The antibody Fv studied here covers a patch of strands and loops on Clostridial hydrophobic W, a protein from Streptomycetaceae. That surface mixes hydrophobic side chains, charged groups and exposed backbone. Every structure and binding effect described below is a computational prediction, and none is a laboratory measurement.

Target sequence: MRKSPTMALAGALLALGSSLVGVGTARAAGSGQSGAGTAQAAANRVVCYEAHVAGIGWESAYSCNGAMAGTTGEGRAVEALRFVTVGMSGLCARAHVSTIGWQPWICVGDNATLEIGTTGQSLPIEAVEFQTQGGSVAANAHLSGYGWQGWVAGGRITVGTTGQNRSIEAIMVTP

Starting design: VH: EVQLVESGGGLVQPKGSLKLSCAASGFTFSNTEMNWVRQAPGKGLEWVARIRNKPYGYVTYYADSVKDRFTISRDDSQSMLYLQMNNLKTEDTAMYYCVRSNKTYWGQGTSVTVSS VL: DIQMTQSPASLSASVGETVTITCRASGNLLNKVAWFQQKQGKSPQLLVYNANTLDDGVPSRFSGSGSGTQYSLKINSLQPEDFGSYYCQHSTKDSLTFGGGTKLEIK

Folding the sequences together gives this model.
Amino acid sequence: MRKSPTMALAGALLALGSSLVGVGTARAAGSGQSGAGTAQAAANRVVCYEAHVAGIGWESAYSCNGAMAGTTGEGRAVEALRFVTVGMSGLCARAHVSTIGWQPWICVGDNATLEIGTTGQSLPIEAVEFQTQGGSVAANAHLSGYGWQGWVAGGRITVGTTGQNRSIEAIMVTP
Amino acid sequence: EVQLVESGGGLVQPKGSLKLSCAASGFTFSNTEMNWVRQAPGKGLEWVARIRNKPYGYVTYYADSVKDRFTISRDDSQSMLYLQMNNLKTEDTAMYYCVRSNKTYWGQGTSVTVSS
Amino acid sequence: DIQMTQSPASLSASVGETVTITCRASGNLLNKVAWFQQKQGKSPQLLVYNANTLDDGVPSRFSGSGSGTQYSLKINSLQPEDFGSYYCQHSTKDSLTFGGGTKLEIK
């Protein structure tokens, strides 16, 4: 019997897909660029990201446009994140890191790598704040002891919490 | 020191089978994704198969050229990666490398020759 | 399915010269590009990952660059030990894709 990505995706998709088929669901309005030719311009907006996961290190590939980075049900904090964007005029982000607090904002243009958080220090990211140069971004985070918090969207958004000792375990980001 | 040591290659007739092994050491095998990559004599590199680690459900992926004939598997308790190759063809003749994905590391390779 | 074209397929150069190898793709690789060196009779060795990050122990005469659909490996001040084949590689969750390779021969 073939071992295919669909079998494992069914499991992961239940974690992602219940809230997420949401790459399309959370962002279908206008972002998909349908009809009047505008859907193709919006479809060219891409955010990809990968997580540095406690005990694992950096993931081997990016997750994009609402796909989950990190893990759920493993008790593993995200410690750092990398982002690359296309068609978004870049992205600004900062992490709230356990015991350190908010890092400074980092802003990069499209096609440049943006990295937040820390590695090699066993310090969880507790919250992430995003800011766009125009348009909006949406994100959702899986929080320790809580589960998925729900999608937040706008030109400046925060996912996660501060002051509650709750790590981010997984994240989804879409334009 | 990271080490990946492949074994199980050899001469086999078309439609035959072989099972390749890769012994890993020097890193936490269960935290990594693993691949097989092959290189036919005088040719470039061709990815064959991938298996993800336990937190990602041990999902497997295959190149179209080997799909339904090859099976990648792993034994995390023994830090072993395997490739079961069935219904072998002459175009499967290559050096086969065990390759760790994150951060990339290549084994020494084991030679497979499929010939009448 | 992203196609990758590596150029040139072969290259001859003298010690001390600077050479550039290029990898072009049919779609955006999002900087997820690695470069490998394979010396005759040996397995490949990582040189560069994430487009421009040099692996530990790799001489600084090697550098990676590029974004989007085009990436390059540059070798400044070519040395005799740089002789061999070079491959670009792109990685996704489900596959690896290699360029066709460049054979570098020293004149």

Numbering is sequential along each chain. Binder residues carry the label VH or VL, and unlabelled residues belong to the target.

At the start, VH N31 hydrogen bonds to the G55 backbone, VH E33 to S60, VH Y56 to E59 and VH N102 to the W58 backbone, while VH P55 rests against I56 and E74. VL L30 lies on C48, Y62 and V84, VL N31 hydrogen bonds to the N111 backbone, and VL K32 forms a salt bridge with E50.

Problem: If we introduce VH Y56R, should we expect the binder to improve?

Solution: No, expect a steep decline. This CDR-H2 tyrosine hydrogen bonds to E59 and lies against both E59 and T71. Arginine could in principle pair with E59, yet the mutant has no reliably modelled position on the target. Positive charge seems a poor substitute for the ring and its hydroxyl.

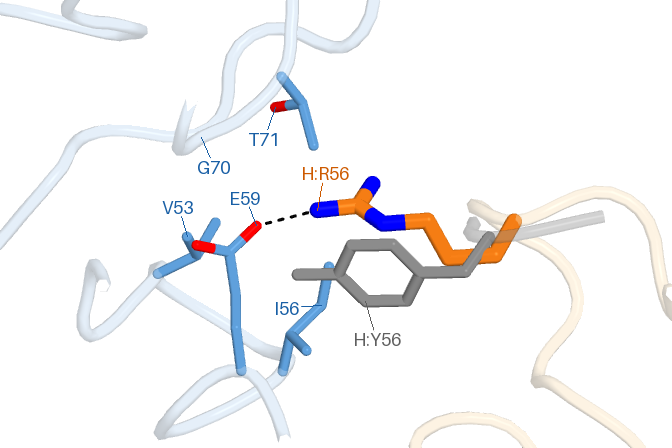
VH Y56R near target V53, I56, E59 and T71, with the old side chain gray, the new one orange and target residues blue. Throughout, dashed lines are the polar contacts of just the one model drawn; the text counts only contacts that most of the models share.

Problem: Does VH E33D + VH P55A leave binding better or worse than in the starting design?

Solution: Better, by prediction, and both mutations carry forward. The shorter aspartate in CDR-H1 keeps the hydrogen bond to S60 and now also nestles against it. Alanine in CDR-H2 gives up proline's contact with I56 but still meets E74. Smaller side chains may fit these loops more comfortably, though neither mutation can be credited alone.

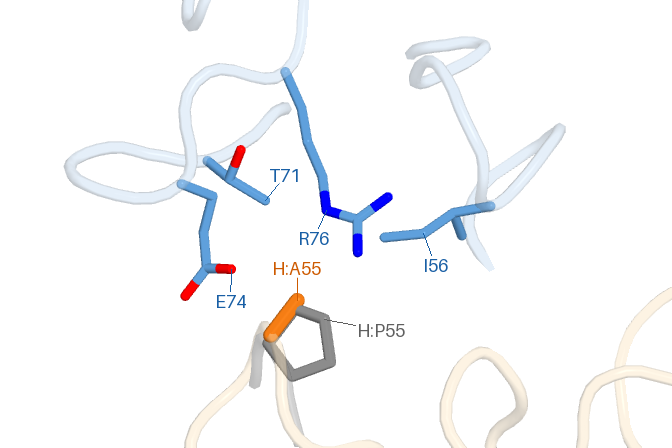
VH P55A beside target I56, T71, E74 and R76.

Problem: How does VH D33L + VH N102L alter recognition of the target?

Solution: Predicted recognition worsens greatly, and no dependable complex emerges. VH D33 hydrogen bonds to S60, and VH N102 in CDR-H3 to the W58 backbone. Leucine is roughly similar in shape but its side chain can make neither bond, which suggests that this stretch needs polar partners.

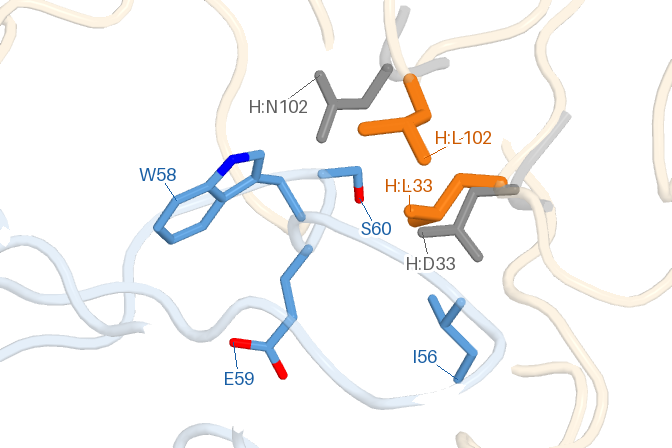
VH D33L + VH N102L, laid onto the earlier pose, with target W58, E59 and S60.

Problem: What is the binding outcome of VH A55E + VL L30F?

Solution: A large predicted reduction, with the binder's placement left uncertain. Glutamate replaces an alanine that touches E74, so like charges may repel. In CDR-L1, phenylalanine may be too bulky for the spot leucine fills against C48, Y62 and V84. Either could be responsible.

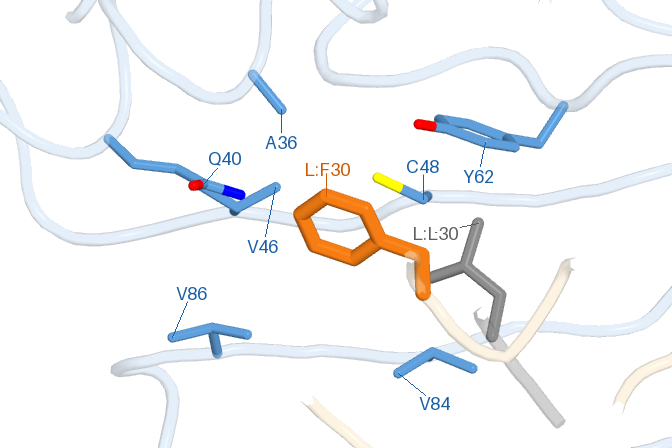
VL L30F among target C48, Y62, V84 and V86.

Problem: Should VH N102V + VL S91D bind worse than the best design so far?

Solution: Yes, it is expected to bind far worse. Valine still touches W58 and S60 but loses asparagine's hydrogen bond to the W58 backbone. In CDR-L3, serine's bond to the S60 backbone gives way to an aspartate that only grazes S60. Losing these backbone bonds is the likely cost.

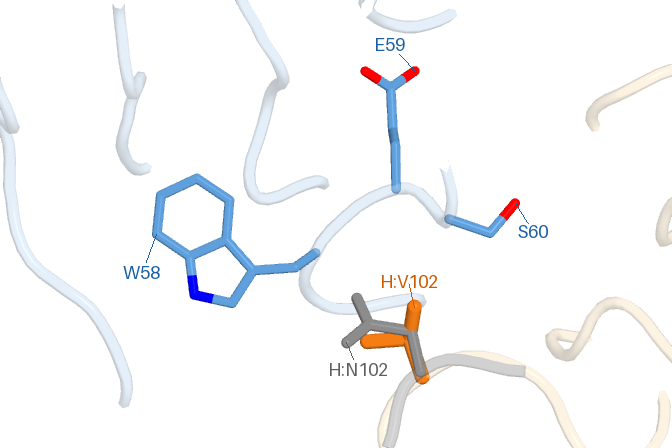
VH N102V next to target W58, E59 and S60.

Problem: Should we expect an improvement from VH Y56K + VL L30I?

Solution: No, expect a large decline. Lysine forms a salt bridge with E59 and a hydrogen bond to the G70 backbone, but lacks tyrosine's packing against E59 and T71. Isoleucine keeps leucine's partners. The binder shifts, bringing VL N28 onto V86 and VL T92 onto Y62 while VH A55 leaves E74. The new contacts apparently cannot make up for the lost packing.

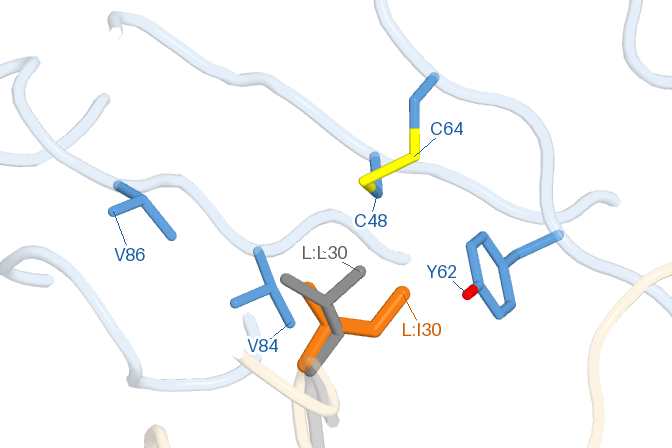
VL L30I with target C48, Y62, V84 and V86.

Problem: Is binding better or worse with VH Y56D + VH S101T?

Solution: Far worse in the prediction, which finds no convincing arrangement. Aspartate removes the ring and puts a negative charge where tyrosine meets E59, probably repelling it. VH S101 in CDR-H3 only brushes S60, and the effect of threonine's extra methyl group cannot be separated out.

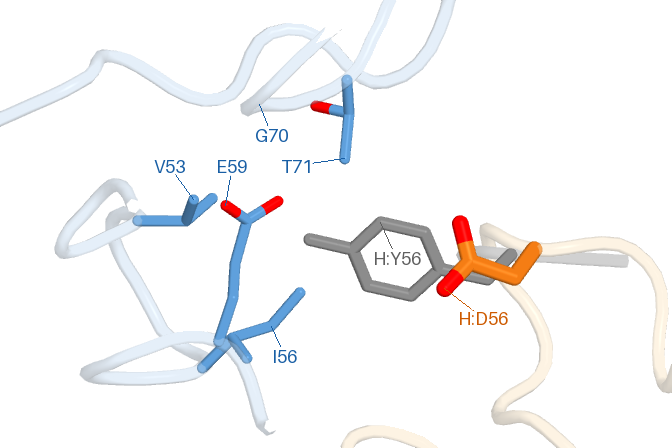
VH Y56D, placed on the earlier pose, near target E59, G70 and T71.

Problem: How does recognition change with VH R52H + VL L30E?

Solution: It is predicted to worsen sharply, leaving no trustworthy contacts to inspect. VH R52 in CDR-H2 makes only slight contact with S60, whereas VL L30 covers C48, Y62 and V84. Placing a charge on that hydrophobic patch is a plausible cause, although the histidine may contribute.

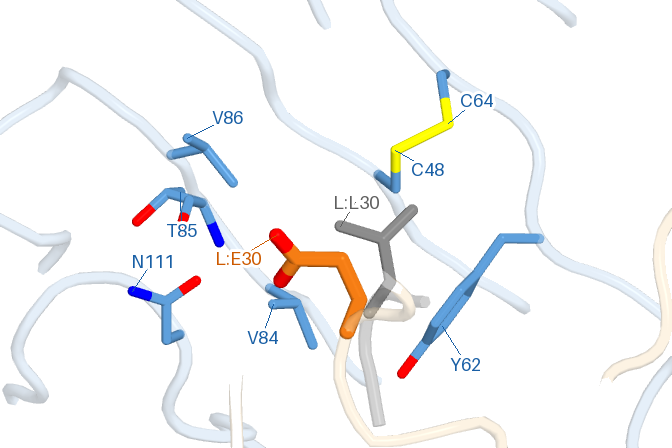
VL L30E, overlaid on the earlier pose, beside target C48, Y62 and V84.

Problem: What happens to binding with VH N31Q + VH S101H?

Solution: A large reduction is computed, and the binding geometry becomes unclear. VH N31 in CDR-H1 bonds to the G55 backbone and leans on I56. Glutamine keeps the amide but may carry it too far, while histidine may crowd the place where serine skims S60.

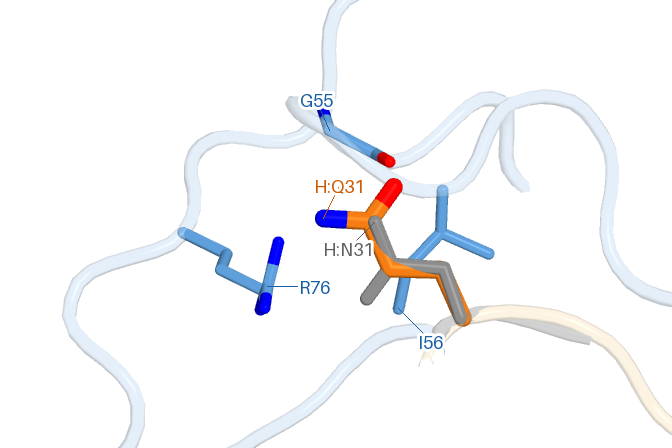
VH N31Q, set on the earlier pose, with target G55, I56 and R76.

Problem: Should VL K93E bind worse than the best design so far?

Solution: Yes, far worse by prediction, with no well-defined complex. This CDR-L3 lysine only grazes A61 and Y62, so its contacts do not explain the loss. One possibility is that the charge reversal suits poorly a site that already holds E50, E59 and E74.

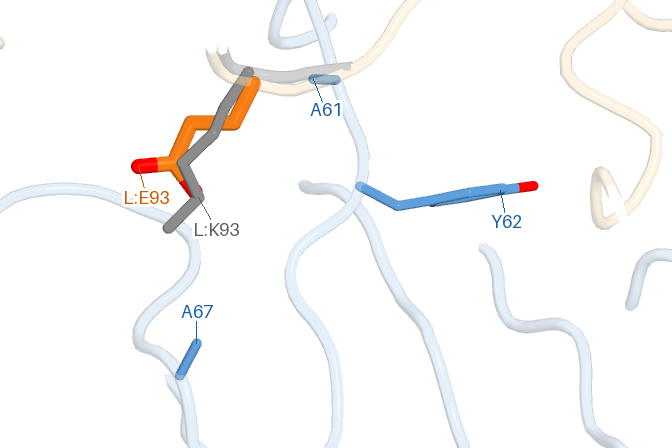
VL K93E, laid onto the earlier pose, near target A61, Y62 and A67.

Problem: If we introduce VH N31D + VH Y56F, should the binder improve?

Solution: No, expect a severe decline, and the mutant cannot be placed with confidence. Both mutations roughly preserve shape but remove a hydrogen bond donor: the amide facing the G55 backbone and the hydroxyl facing E59. Shape alone therefore seems insufficient at one or both positions.

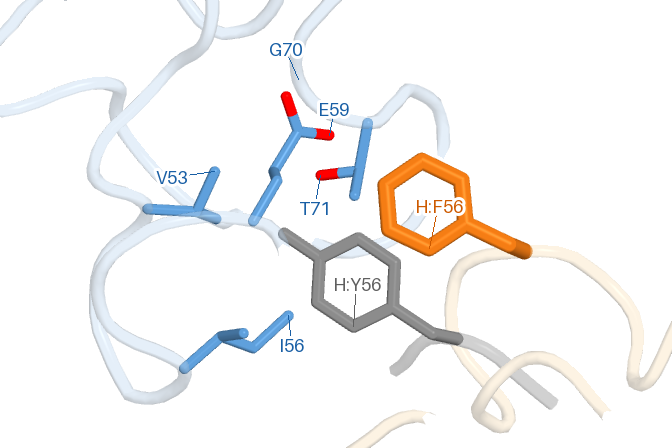
VH Y56F beside target I56, E59, G70 and T71.

Problem: Does VL D55E + VL T92G leave binding better or worse?

Solution: Better, as modelled, and both mutations join the best design so far. VL position 55 in CDR-L2 has no lasting target contact before or after. Glycine in CDR-L3 brushes A61 and Y62, where threonine brushes only A61. The binder shifts, and VL K93 settles against Y62. A smaller, more flexible neighbour may allow this, though glycine is not tested alone.

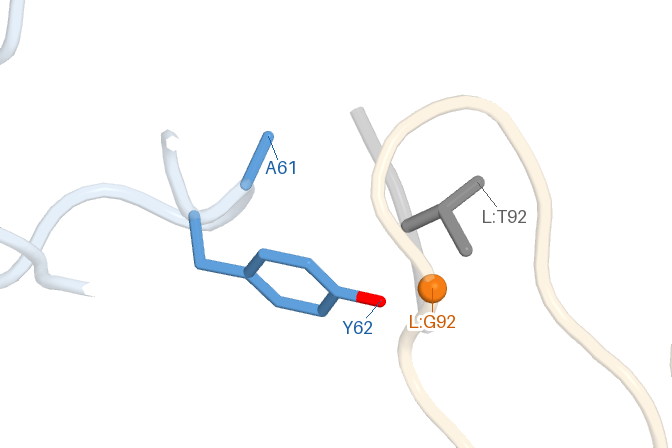
VL T92G next to target A61 and Y62.

Problem: How does VH N53L + VH A55I affect recognition?

Solution: Predicted recognition becomes much worse. Both CDR-H2 positions gain contact: leucine presses on I56, which asparagine hardly reaches, and isoleucine adds I56, T71 and R76 to alanine's E74. However, the binder moves, and VL K32 loses its packing against E50. Extra bulk here may disturb the fit elsewhere.

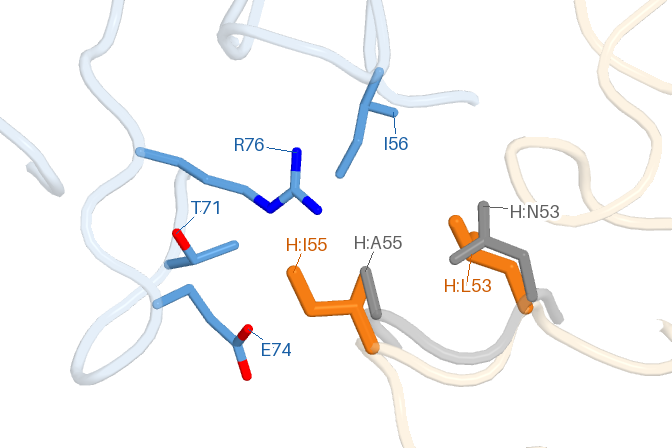
VH N53L + VH A55I with target I56, T71, E74 and R76, the old binder laid onto the new pose.

Problem: What is the binding outcome of VH N31Y + VL N50F?

Solution: A large expected reduction, with no credible docking of the mutant. VH N31 now hydrogen bonds to R76 as well as the G55 backbone, and touches I56. Tyrosine probably cannot reproduce that compact arrangement. Phenylalanine also adds bulk in CDR-L2, where asparagine lightly meets R82.

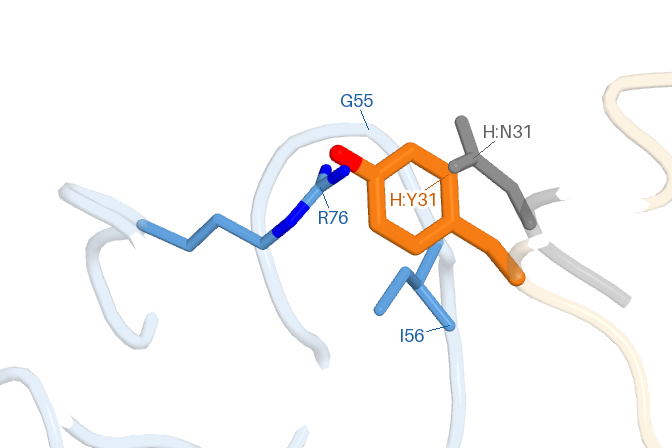
VH N31Y, placed on the earlier pose, near target G55, I56 and R76.

Problem: Should VL L30K + VL K32Q bind worse than the best design so far?

Solution: Yes, it is predicted to bind far worse, and its orientation is unresolved. Lysine brings charge to leucine's patch of C48, Y62 and V84. VL K32 lies along E50 and Y62, and glutamine cannot keep its salt bridge with E50. Any relief of repulsion from nearby R82 seems too small to compensate.

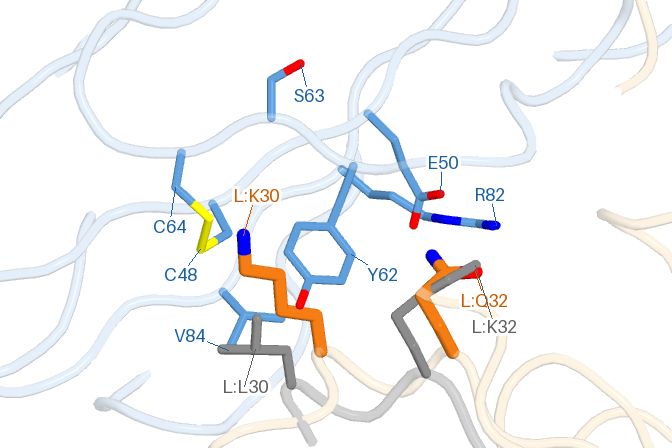
VL L30K + VL K32Q, overlaid on the earlier pose, with target C48, E50, Y62, R82 and V84.

Problem: If we introduce VL L96W, should we expect the binder to improve?

Solution: Yes, improvement is expected, and the mutation is kept. Neither leucine nor tryptophan at this CDR-L3 position holds a steady contact with the target, so direct contacts do not explain the gain. The binder does shift, and the larger ring may act by supporting the loop or adjusting how VH and VL meet.

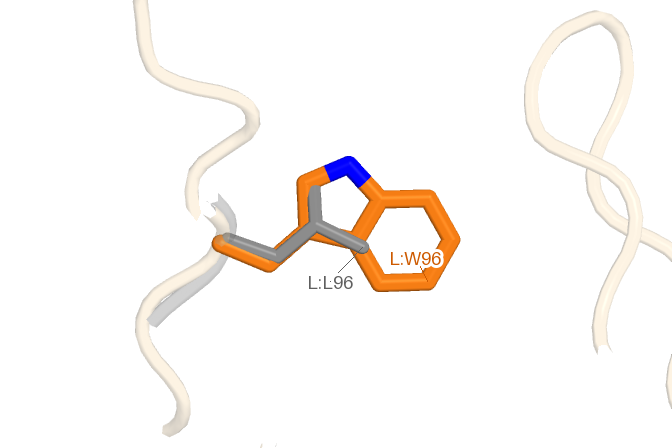
VL L96W, the old binder laid onto the new pose, with no target residue close enough to draw.

The best design overall carries VH E33D + VH P55A + VL D55E + VL T92G + VL L96W. It is predicted to bind far better than the start, and its interface is modelled with confidence.

Final design: VH: EVQLVESGGGLVQPKGSLKLSCAASGFTFSNTDMNWVRQAPGKGLEWVARIRNKAYGYVTYYADSVKDRFTISRDDSQSMLYLQMNNLKTEDTAMYYCVRSNKTYWGQGTSVTVSS VL: DIQMTQSPASLSASVGETVTITCRASGNLLNKVAWFQQKQGKSPQLLVYNANTLEDGVPSRFSGSGSGTQYSLKINSLQPEDFGSYYCQHSGKDSWTFGGGTKLEIK

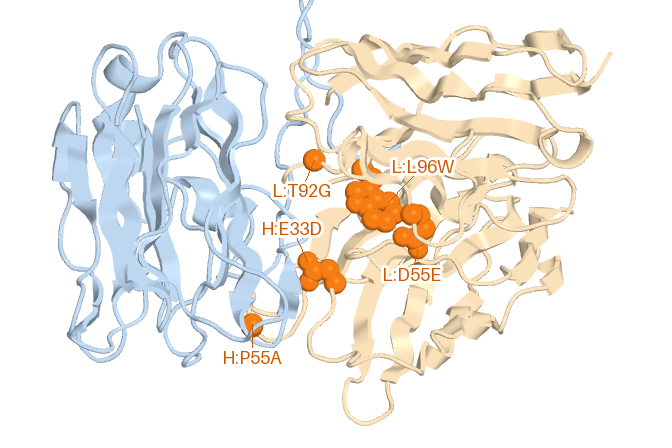
The whole final complex, with the target pale blue, the binder pale orange and the side chains that differ from the start as orange spheres.

On the VH side, the predictions favor compact polar side chains that make specific hydrogen bonds: VH N31 to the G55 backbone, VH D33 to S60 and VH N102 to the W58 backbone. They favor a small residue, VH A55, beside E74. VH Y56 supplies a ring against E59 and T71 and a hydroxyl for E59, and every mutant replacing it fares far worse, although only arginine is tested alone.

On the VL side, they favor hydrophobic VL L30 against C48 and Y62, positively charged VL K32 paired with E50, and VL K93 lying on Y62. The amides of VL N28 and VL N31 add hydrogen bonds around N111 and T113. VL W96 appears to help indirectly, as does the pair VL E55 and VL G92.

The predictions argue against removing hydrogen bond donors, putting charge on the hydrophobic patch, adding acids near E59 or E74 or in place of VL K93, and enlarging the residues that face I56 and E74. Most of these cautions rest on paired mutations, so they are less certain for any single position.